# Minibinder variants against a halobacterial CGCGG family RiPP protein

The target was a CGCGG family rSAM-modified RiPP protein from Halobacteria.

Target sequence: MSTRDQQSDTERTAASETDESLPSFLDGDHDASWSANLERERYADDRETLIEHALAAIGRTDADYHVNLVTHPNHGTPEEYLEAPIHDHYPDAEASVVDQCGCGGYVYRVQQ

Starting binder sequence: YKIERILRQIREFVERITDPKARKLKRELLRLIEETMQEAEAGVPDDDIRDLIFDIINLAYKQGFDKVADGIFSILFNN

This is the structural model for those sequences.
């Protein structure tokens, strides 16, 4: 159970982060398509947490919609490190890289 | 500054929306963009500003305007 303050208001997105807190995009379920910011500094050297939060983001997405996993460029192409964990946890999910920005980051779209 | 330039490009994109079905969304997005620009000017770190831009993108998705959301997304990632 989280010990953080209730995050029902708008200023929560401007607050500082801690490495061990869940990002605000994981606080609830998503009943529309959305994008999960996995490009934050906290992920730059922490592939394990990036994968964990990616899997959680997929699990919180309604089956009728997709999530865009925006992955940190330090880890290379998301197919190399996310495809297997996603397949293991969500065997019916379809995933593909749909964009790569000039900064080197990737958009990995996942649809269950 | 680079994040402030990205925000100006997003604002210009949203300002050019002419779809009458998106009129309410357009007003709401411009308000959020302006607030985000003020926070960037006040020195809020770029990582936190990027999260606010994700919130803007996700609002457009939630309102059913995927093309608007994708347009903002593209601006963020082409910089």
């Amino acid at each position: 159970m989280s010990t953080r303050d209730q995050q029902s208001d708008t200023e929560r997105t401007a607050a500082s982060e801690t490495d061990e807190s869940l990002p605000s995009f994981l606080d609830g379920d998503h009943d529309a398509s959305w994008s999960a910011n996995l490009e934050r500094e906290r992920y730059a050297d922490d592939r394990e947490t990036l994968i964990e939060h990616a899997l959680a983001a997929i699990g919180r997405t309604d089956a009728d919609y997709h999530v865009n996993l925006v992955t940190h460029p330090n880890h290379g192409t998301p197919e190399e490190y996310l495809e297997a964990p996603i397949h293991d946890h969500y065997p019916d999910a379809e995933a593909s890289v749909v964009d790569q920005c000039g900064c080197g980051g990737y958009v990995y779209r996942v649809q269950q | 500054y680079k994040i402030e330039r990205i925000l100006r490009q997003i604002r210009e994109f949203v300002e050019r929306i002419t779809d009458p079905k998106a009129r309410k969304l357009k007003r709401e997005l411009l308000r959020l963009i302006e607030e985000t620009m003020q926070e960037a000017e006040a020195g809020v770190p770029d990582d936190d500003i990027r999260d606010l831009i994700f919130d803007i993108i996700n609002l457009a998705y939630k309102q059913g305007f995927d093309k608007v959301a994708d347009g903002i997304f593209s601006i963020l990632f082409n910089n």

All structures and binding effects described here were predicted by computation, and none was measured in a laboratory.

1. The first candidate carried Phe77Ile in binder helix 4, where the phenylalanine lay against target Val70, Cys101 and Val107. It was predicted to bind far better and became the parent sequence. Ile77 kept the Cys101 and Val107 contacts and formed a backbone-to-backbone hydrogen bond with target Gly102, while binder Tyr61 lost its hydrogen bond to target Asn68. The smaller hydrophobic side chain may have let the backbones approach.

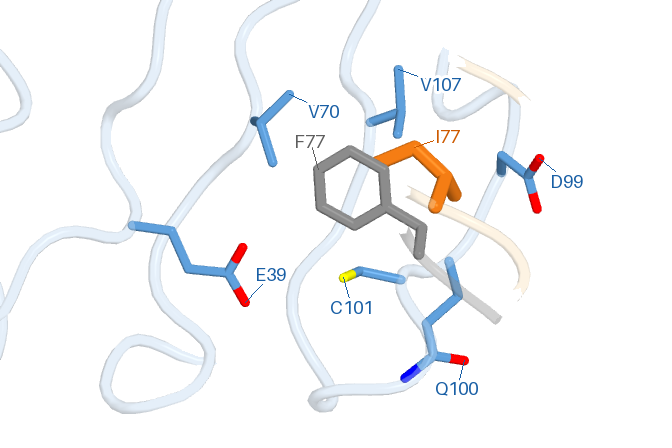
Phe77Ile, with the old side chain gray, the new one orange, and target residues including Val70, Cys101 and Val107 blue. Only one of the repeated predictions is pictured each time, with dashes for its possible hydrogen bonds; the discussion ignores those that don't recur across predictions.

2. Phe73Asn/Ile77Phe restored the ring at position 77 and replaced its helix 4 neighbor Phe73, which touched target Ser35, Asn68, Val70 and Val107. This candidate ranked worse. Asn73 only grazed Ser35 and Val107, and the bond to target Gly102 disappeared, although binder Tyr61 regained Asn68. Undoing the earlier gain could have explained the decline, leaving the effect of Asn73 uncertain.

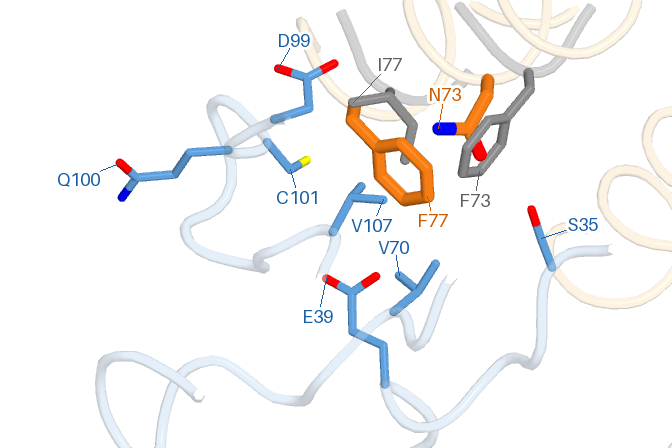
Phe73Asn/Ile77Phe with target Ser35, Val70, Cys101 and Val107.

3. Phe73Tyr added a hydroxyl to the ring nestled among target Ser35, Asn68, Val70 and Val107. The replacement was predicted to be strongly deleterious. No reliable bound arrangement emerged, so contacts could not explain the result, but the site may have lacked room for a longer side chain.

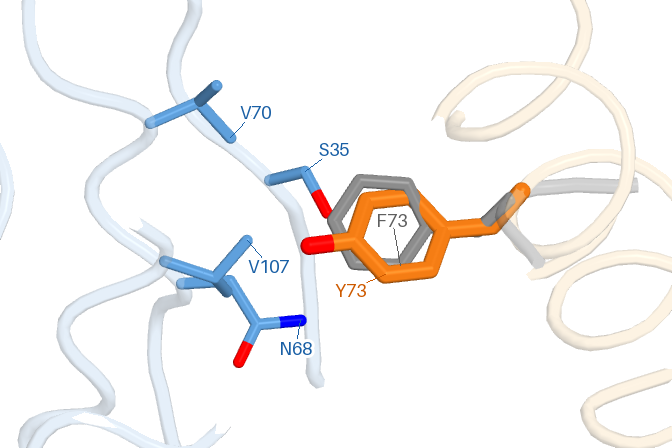
Phe73Tyr with target Ser35, Asn68, Val70 and Val107.

4. Asn58Thr/Phe73Pro changed the same phenylalanine along with Asn58 in helix 3, which rested on target Trp34 and hydrogen-bonded to the backbone of target Ser35. The pair ranked far worse, and the binder could not be placed with confidence. Proline may have disrupted helix 4, and threonine may have fallen short of Ser35, but neither was tested alone.

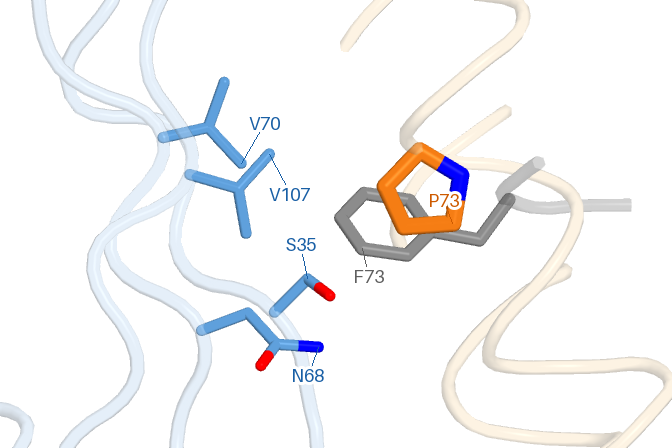
Phe73Pro with target Ser35, Asn68, Val70 and Val107.

5. Asp47Asn removed a charge from helix 3, where the aspartate lay against target Arg40, formed a salt bridge with it and hydrogen-bonded to the backbone of target Glu41. The candidate was predicted to bind far worse. Asn47 held no lasting contact with the target. Because the two side chains are nearly the same size, the missing negative charge was the likely cause.

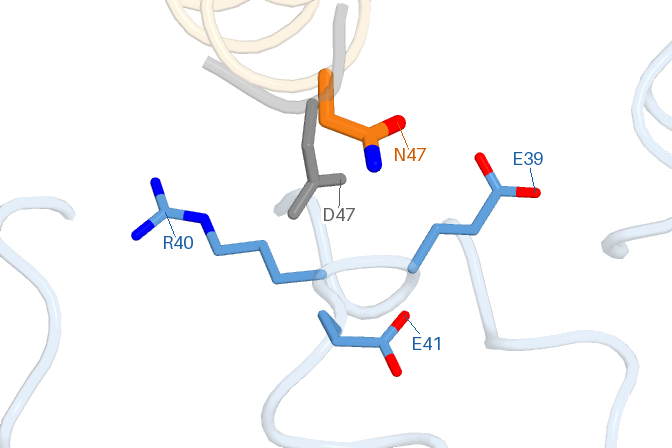
Asp47Asn beside target Glu39, Arg40 and Glu41.

6. Asp47Gln/Asp51Glu altered that aspartate together with Asp51, which hydrogen-bonded to target Asn37 and also paired with target Arg40. It ranked far worse than the parent sequence. Glu51 preserved the contacts of Asp51, whereas Gln47 only brushed target Arg40 and Glu41. This suggested lost charge at position 47 again, though a cost from Glu51 could not be excluded.

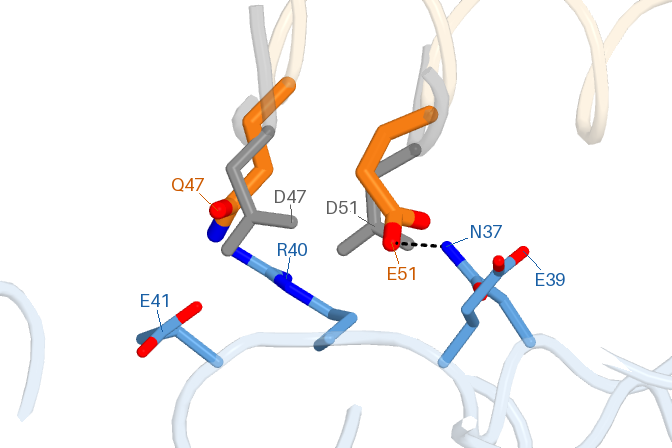
Asp47Gln/Asp51Glu beside target Asn37, Glu39, Arg40 and Glu41.

7. Asp48Ser replaced another helix 3 acid that formed a salt bridge with target Arg40. The change was predicted to be deleterious. Ser48 made no persistent target contact, probably because a short, neutral side chain could not hold the arginine as a carboxylate did.

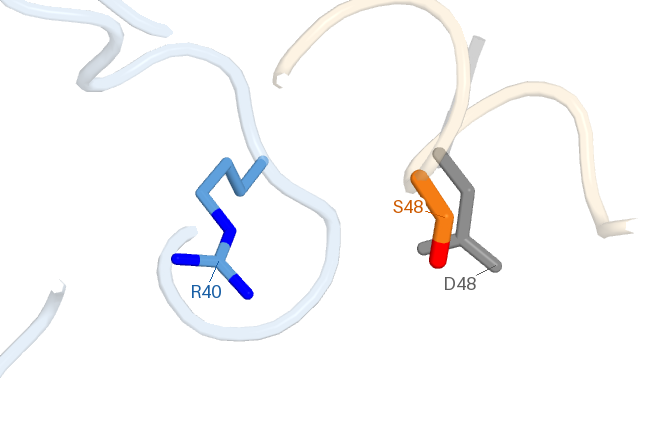
Asp48Ser beside target Arg40.

8. Asp47Glu lengthened the acid that engaged target Arg40 and the Glu41 backbone. This candidate was predicted to bind better and became the parent sequence. Glu47 retained those interactions and added a backbone hydrogen bond with Arg40, while binder Tyr61 again bonded to target Asn68. The extra methylene plausibly gave the charge a better reach into this target loop.

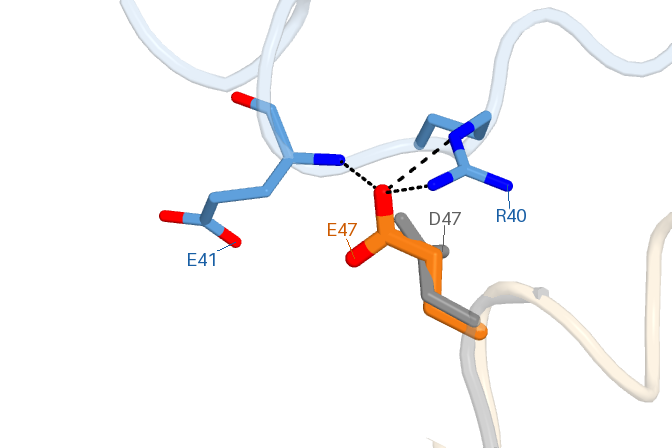
Asp47Glu beside target Arg40 and Glu41, with the old binder laid onto the new pose.

9. Leu52Phe enlarged a helix 3 residue that had no stable contact with the target. It was predicted to be neutral and was not kept. Phe52 did not engage the target either, which probably explained the tolerance, although the binder shifted and its Ile77 lost a contact that the parent sequence made with target Asp99.

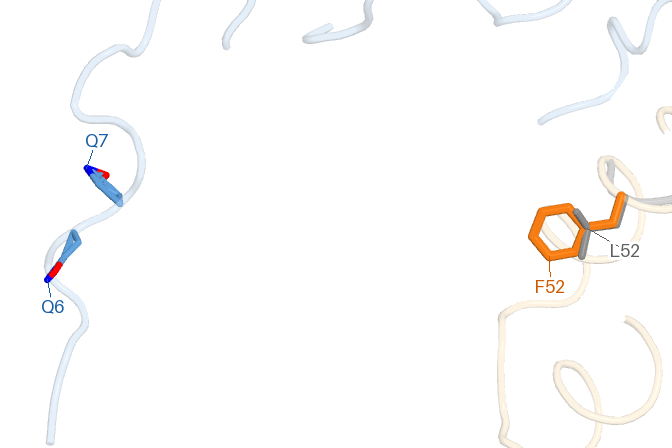
Leu52Phe with target Gln6 and Gln7.

10. Arg50Leu put a hydrophobic residue in place of the helix 3 arginine that formed a salt bridge with target Glu39. The candidate ranked far worse. Leu50 still lay against Glu39 but could not balance its charge, a likely source of the penalty. The bond from binder Tyr61 to target Asn68 was also lost.

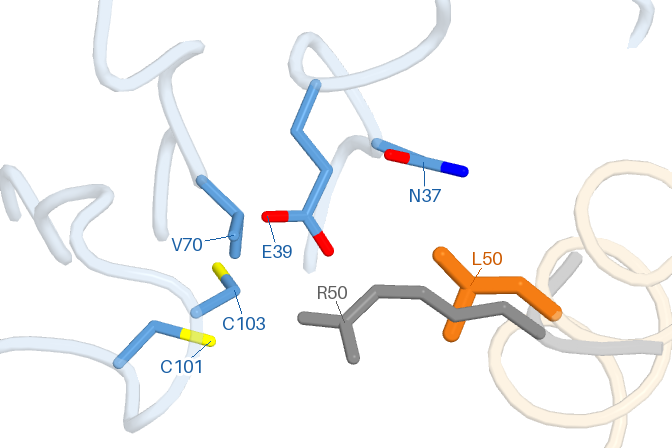
Arg50Leu with target Asn37, Glu39, Val70, Cys101 and Cys103.

11. Glu35Lys reversed a charge in binder helix 2, at a position without a regular target partner. The ranking was essentially unchanged, and the parent sequence stayed. Lys35 found no partner either, suggesting that charge mattered little there. Binder Ile77 again lost touch with target Asp99 at no evident cost.

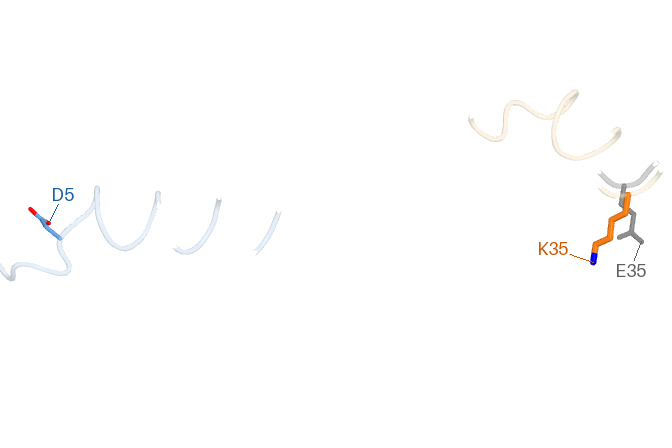
Glu35Lys with target Asp5.

12. Glu47Trp placed a bulky aromatic group where the glutamate held target Arg40 and the Glu41 backbone. This candidate was predicted to bind far worse. Trp47 leaned on target Glu39 and Arg40 without the salt bridge or hydrogen bonds, and binder Ile77 left target Asp99. Surface contact apparently could not substitute for the acid's polar interactions.

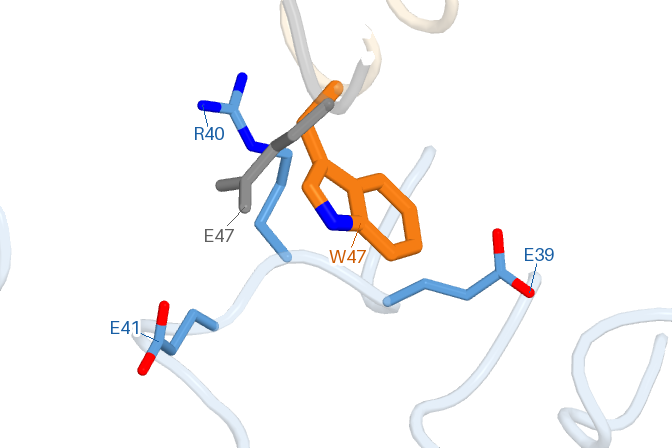
Glu47Trp beside target Glu39, Arg40 and Glu41.

13. Leu52Tyr introduced a more polar ring in place of the helix 3 leucine that lacked a target partner. It ranked about level with the parent sequence and was not carried forward. Tyr52 also stayed unengaged, and binder Tyr61 lost its bond to target Asn68, suggesting that this bond was not decisive.

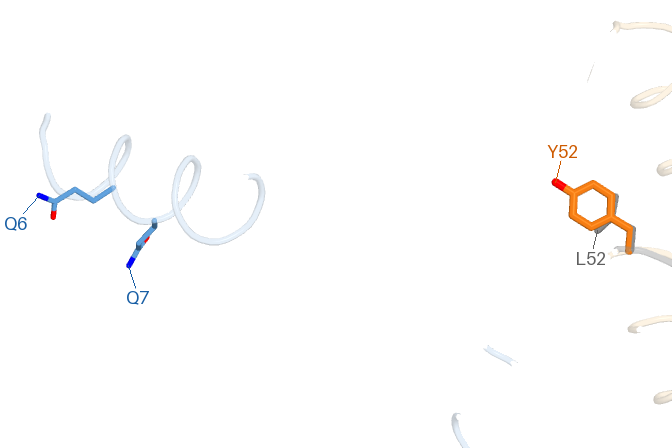
Leu52Tyr with target Gln6 and Gln7.

14. Glu39Arg reversed the charge of the binder's own Glu39, a helix 2 residue with no sustained target contact. The replacement was predicted to be neutral, leaving the parent sequence in place. Arg39 gained no contact, consistent with a position outside the interface.

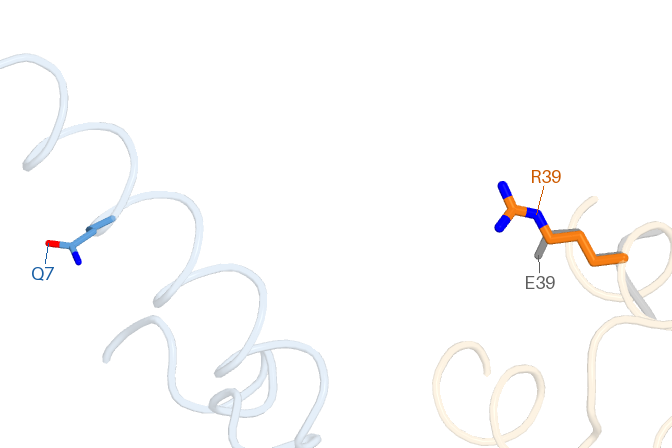
Binder Glu39Arg with target Gln7.

15. Glu47Tyr/Asp55Gln removed two helix 3 acids, the first paired with target Arg40 and the Glu41 backbone, the second without a consistent partner. Together they were predicted to be strongly deleterious. Neither new residue held on to the target, and binder Tyr61 lost its bond to target Asn68. The earlier Asp47Asn and Glu47Trp results made position 47 the likelier cause, though Asp55Gln was not isolated.

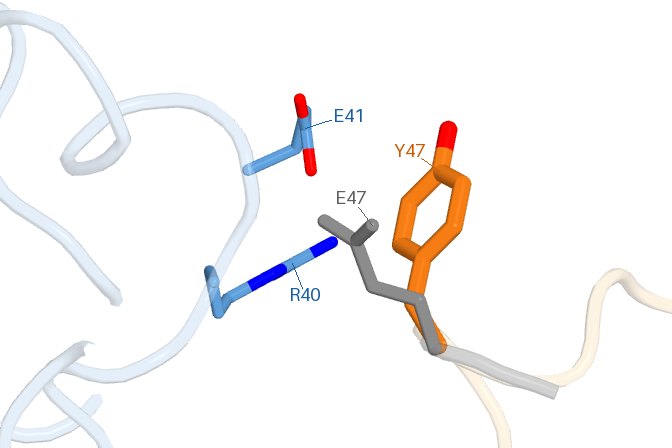
Glu47Tyr beside target Arg40 and Glu41.

16. Phe54His/Phe73Leu changed two rings facing the target's strands. Phe54 in helix 3 covered target Ser35, Ala36, Asn37 and Val70, while Phe73 touched target Ser35, Asn68, Val70 and Val107. The candidate ranked better and became the parent sequence. His54 hydrogen-bonded to Ser35 while still touching Asn37 and Val70, and Leu73 rested on Asn68 and Val107. Binder Asp70 gained a salt bridge with target Arg109 and binder Asn78 a hydrogen bond with target Asp99, while Ile77 lost its contacts with target Asp99 and Gly102. Histidine may have suited the partly polar surface, and leucine may have let helix 4 resettle, but their contributions could not be separated.

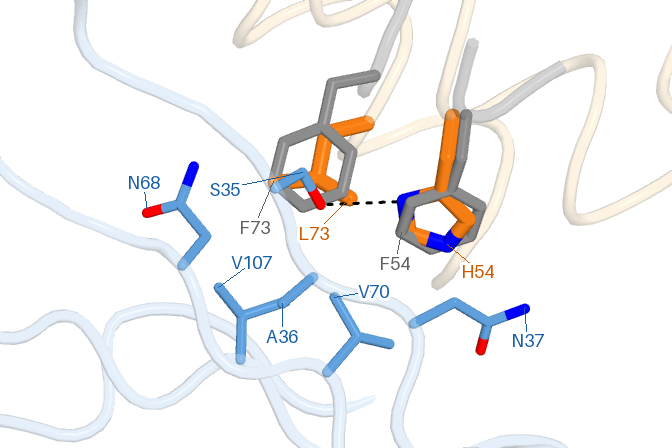
Phe54His/Phe73Leu with target Ser35, Ala36, Asn37, Asn68, Val70 and Val107.

The best candidate overall carried Asp47Glu/Phe54His/Phe73Leu/Phe77Ile. It was predicted to bind far better than the starting sequence, with a confidently modelled interface.

Final binder sequence: YKIERILRQIREFVERITDPKARKLKRELLRLIEETMQEAEAGVPDEDIRDLIHDIINLAYKQGFDKVADGILSILINN

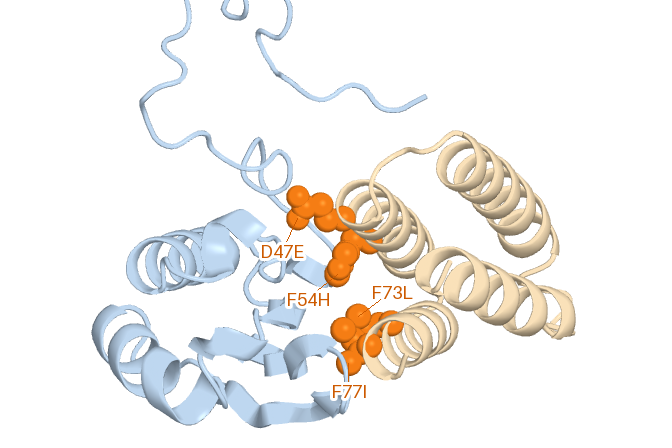
The final complex, with the target pale blue, the binder pale orange and the side chains that differ from the start as orange spheres.

On helix 3, the predictions favored acids at positions 47, 48 and 51 around target Arg40, preferably glutamate at 47, and an arginine at 50 opposite target Glu39. Along the target's strands they favored histidine at 54 together with leucine at 73, and a compact hydrophobic isoleucine at 77 against target Cys101 and Val107. Binder Asn58 and Tyr61 lay against target Trp34, and binder Lys62, Asp70 and Asn78 paired with target Asp31, Arg109 and Asp99 respectively, though none was varied alone. The predictions disfavored removing the charge at binder positions 47, 48 or 50, placing tyrosine at 73, combining Thr58 with Pro73, and returning to phenylalanine at 77. The replacements tried at binder positions 35, 39 and 52 made little predicted difference.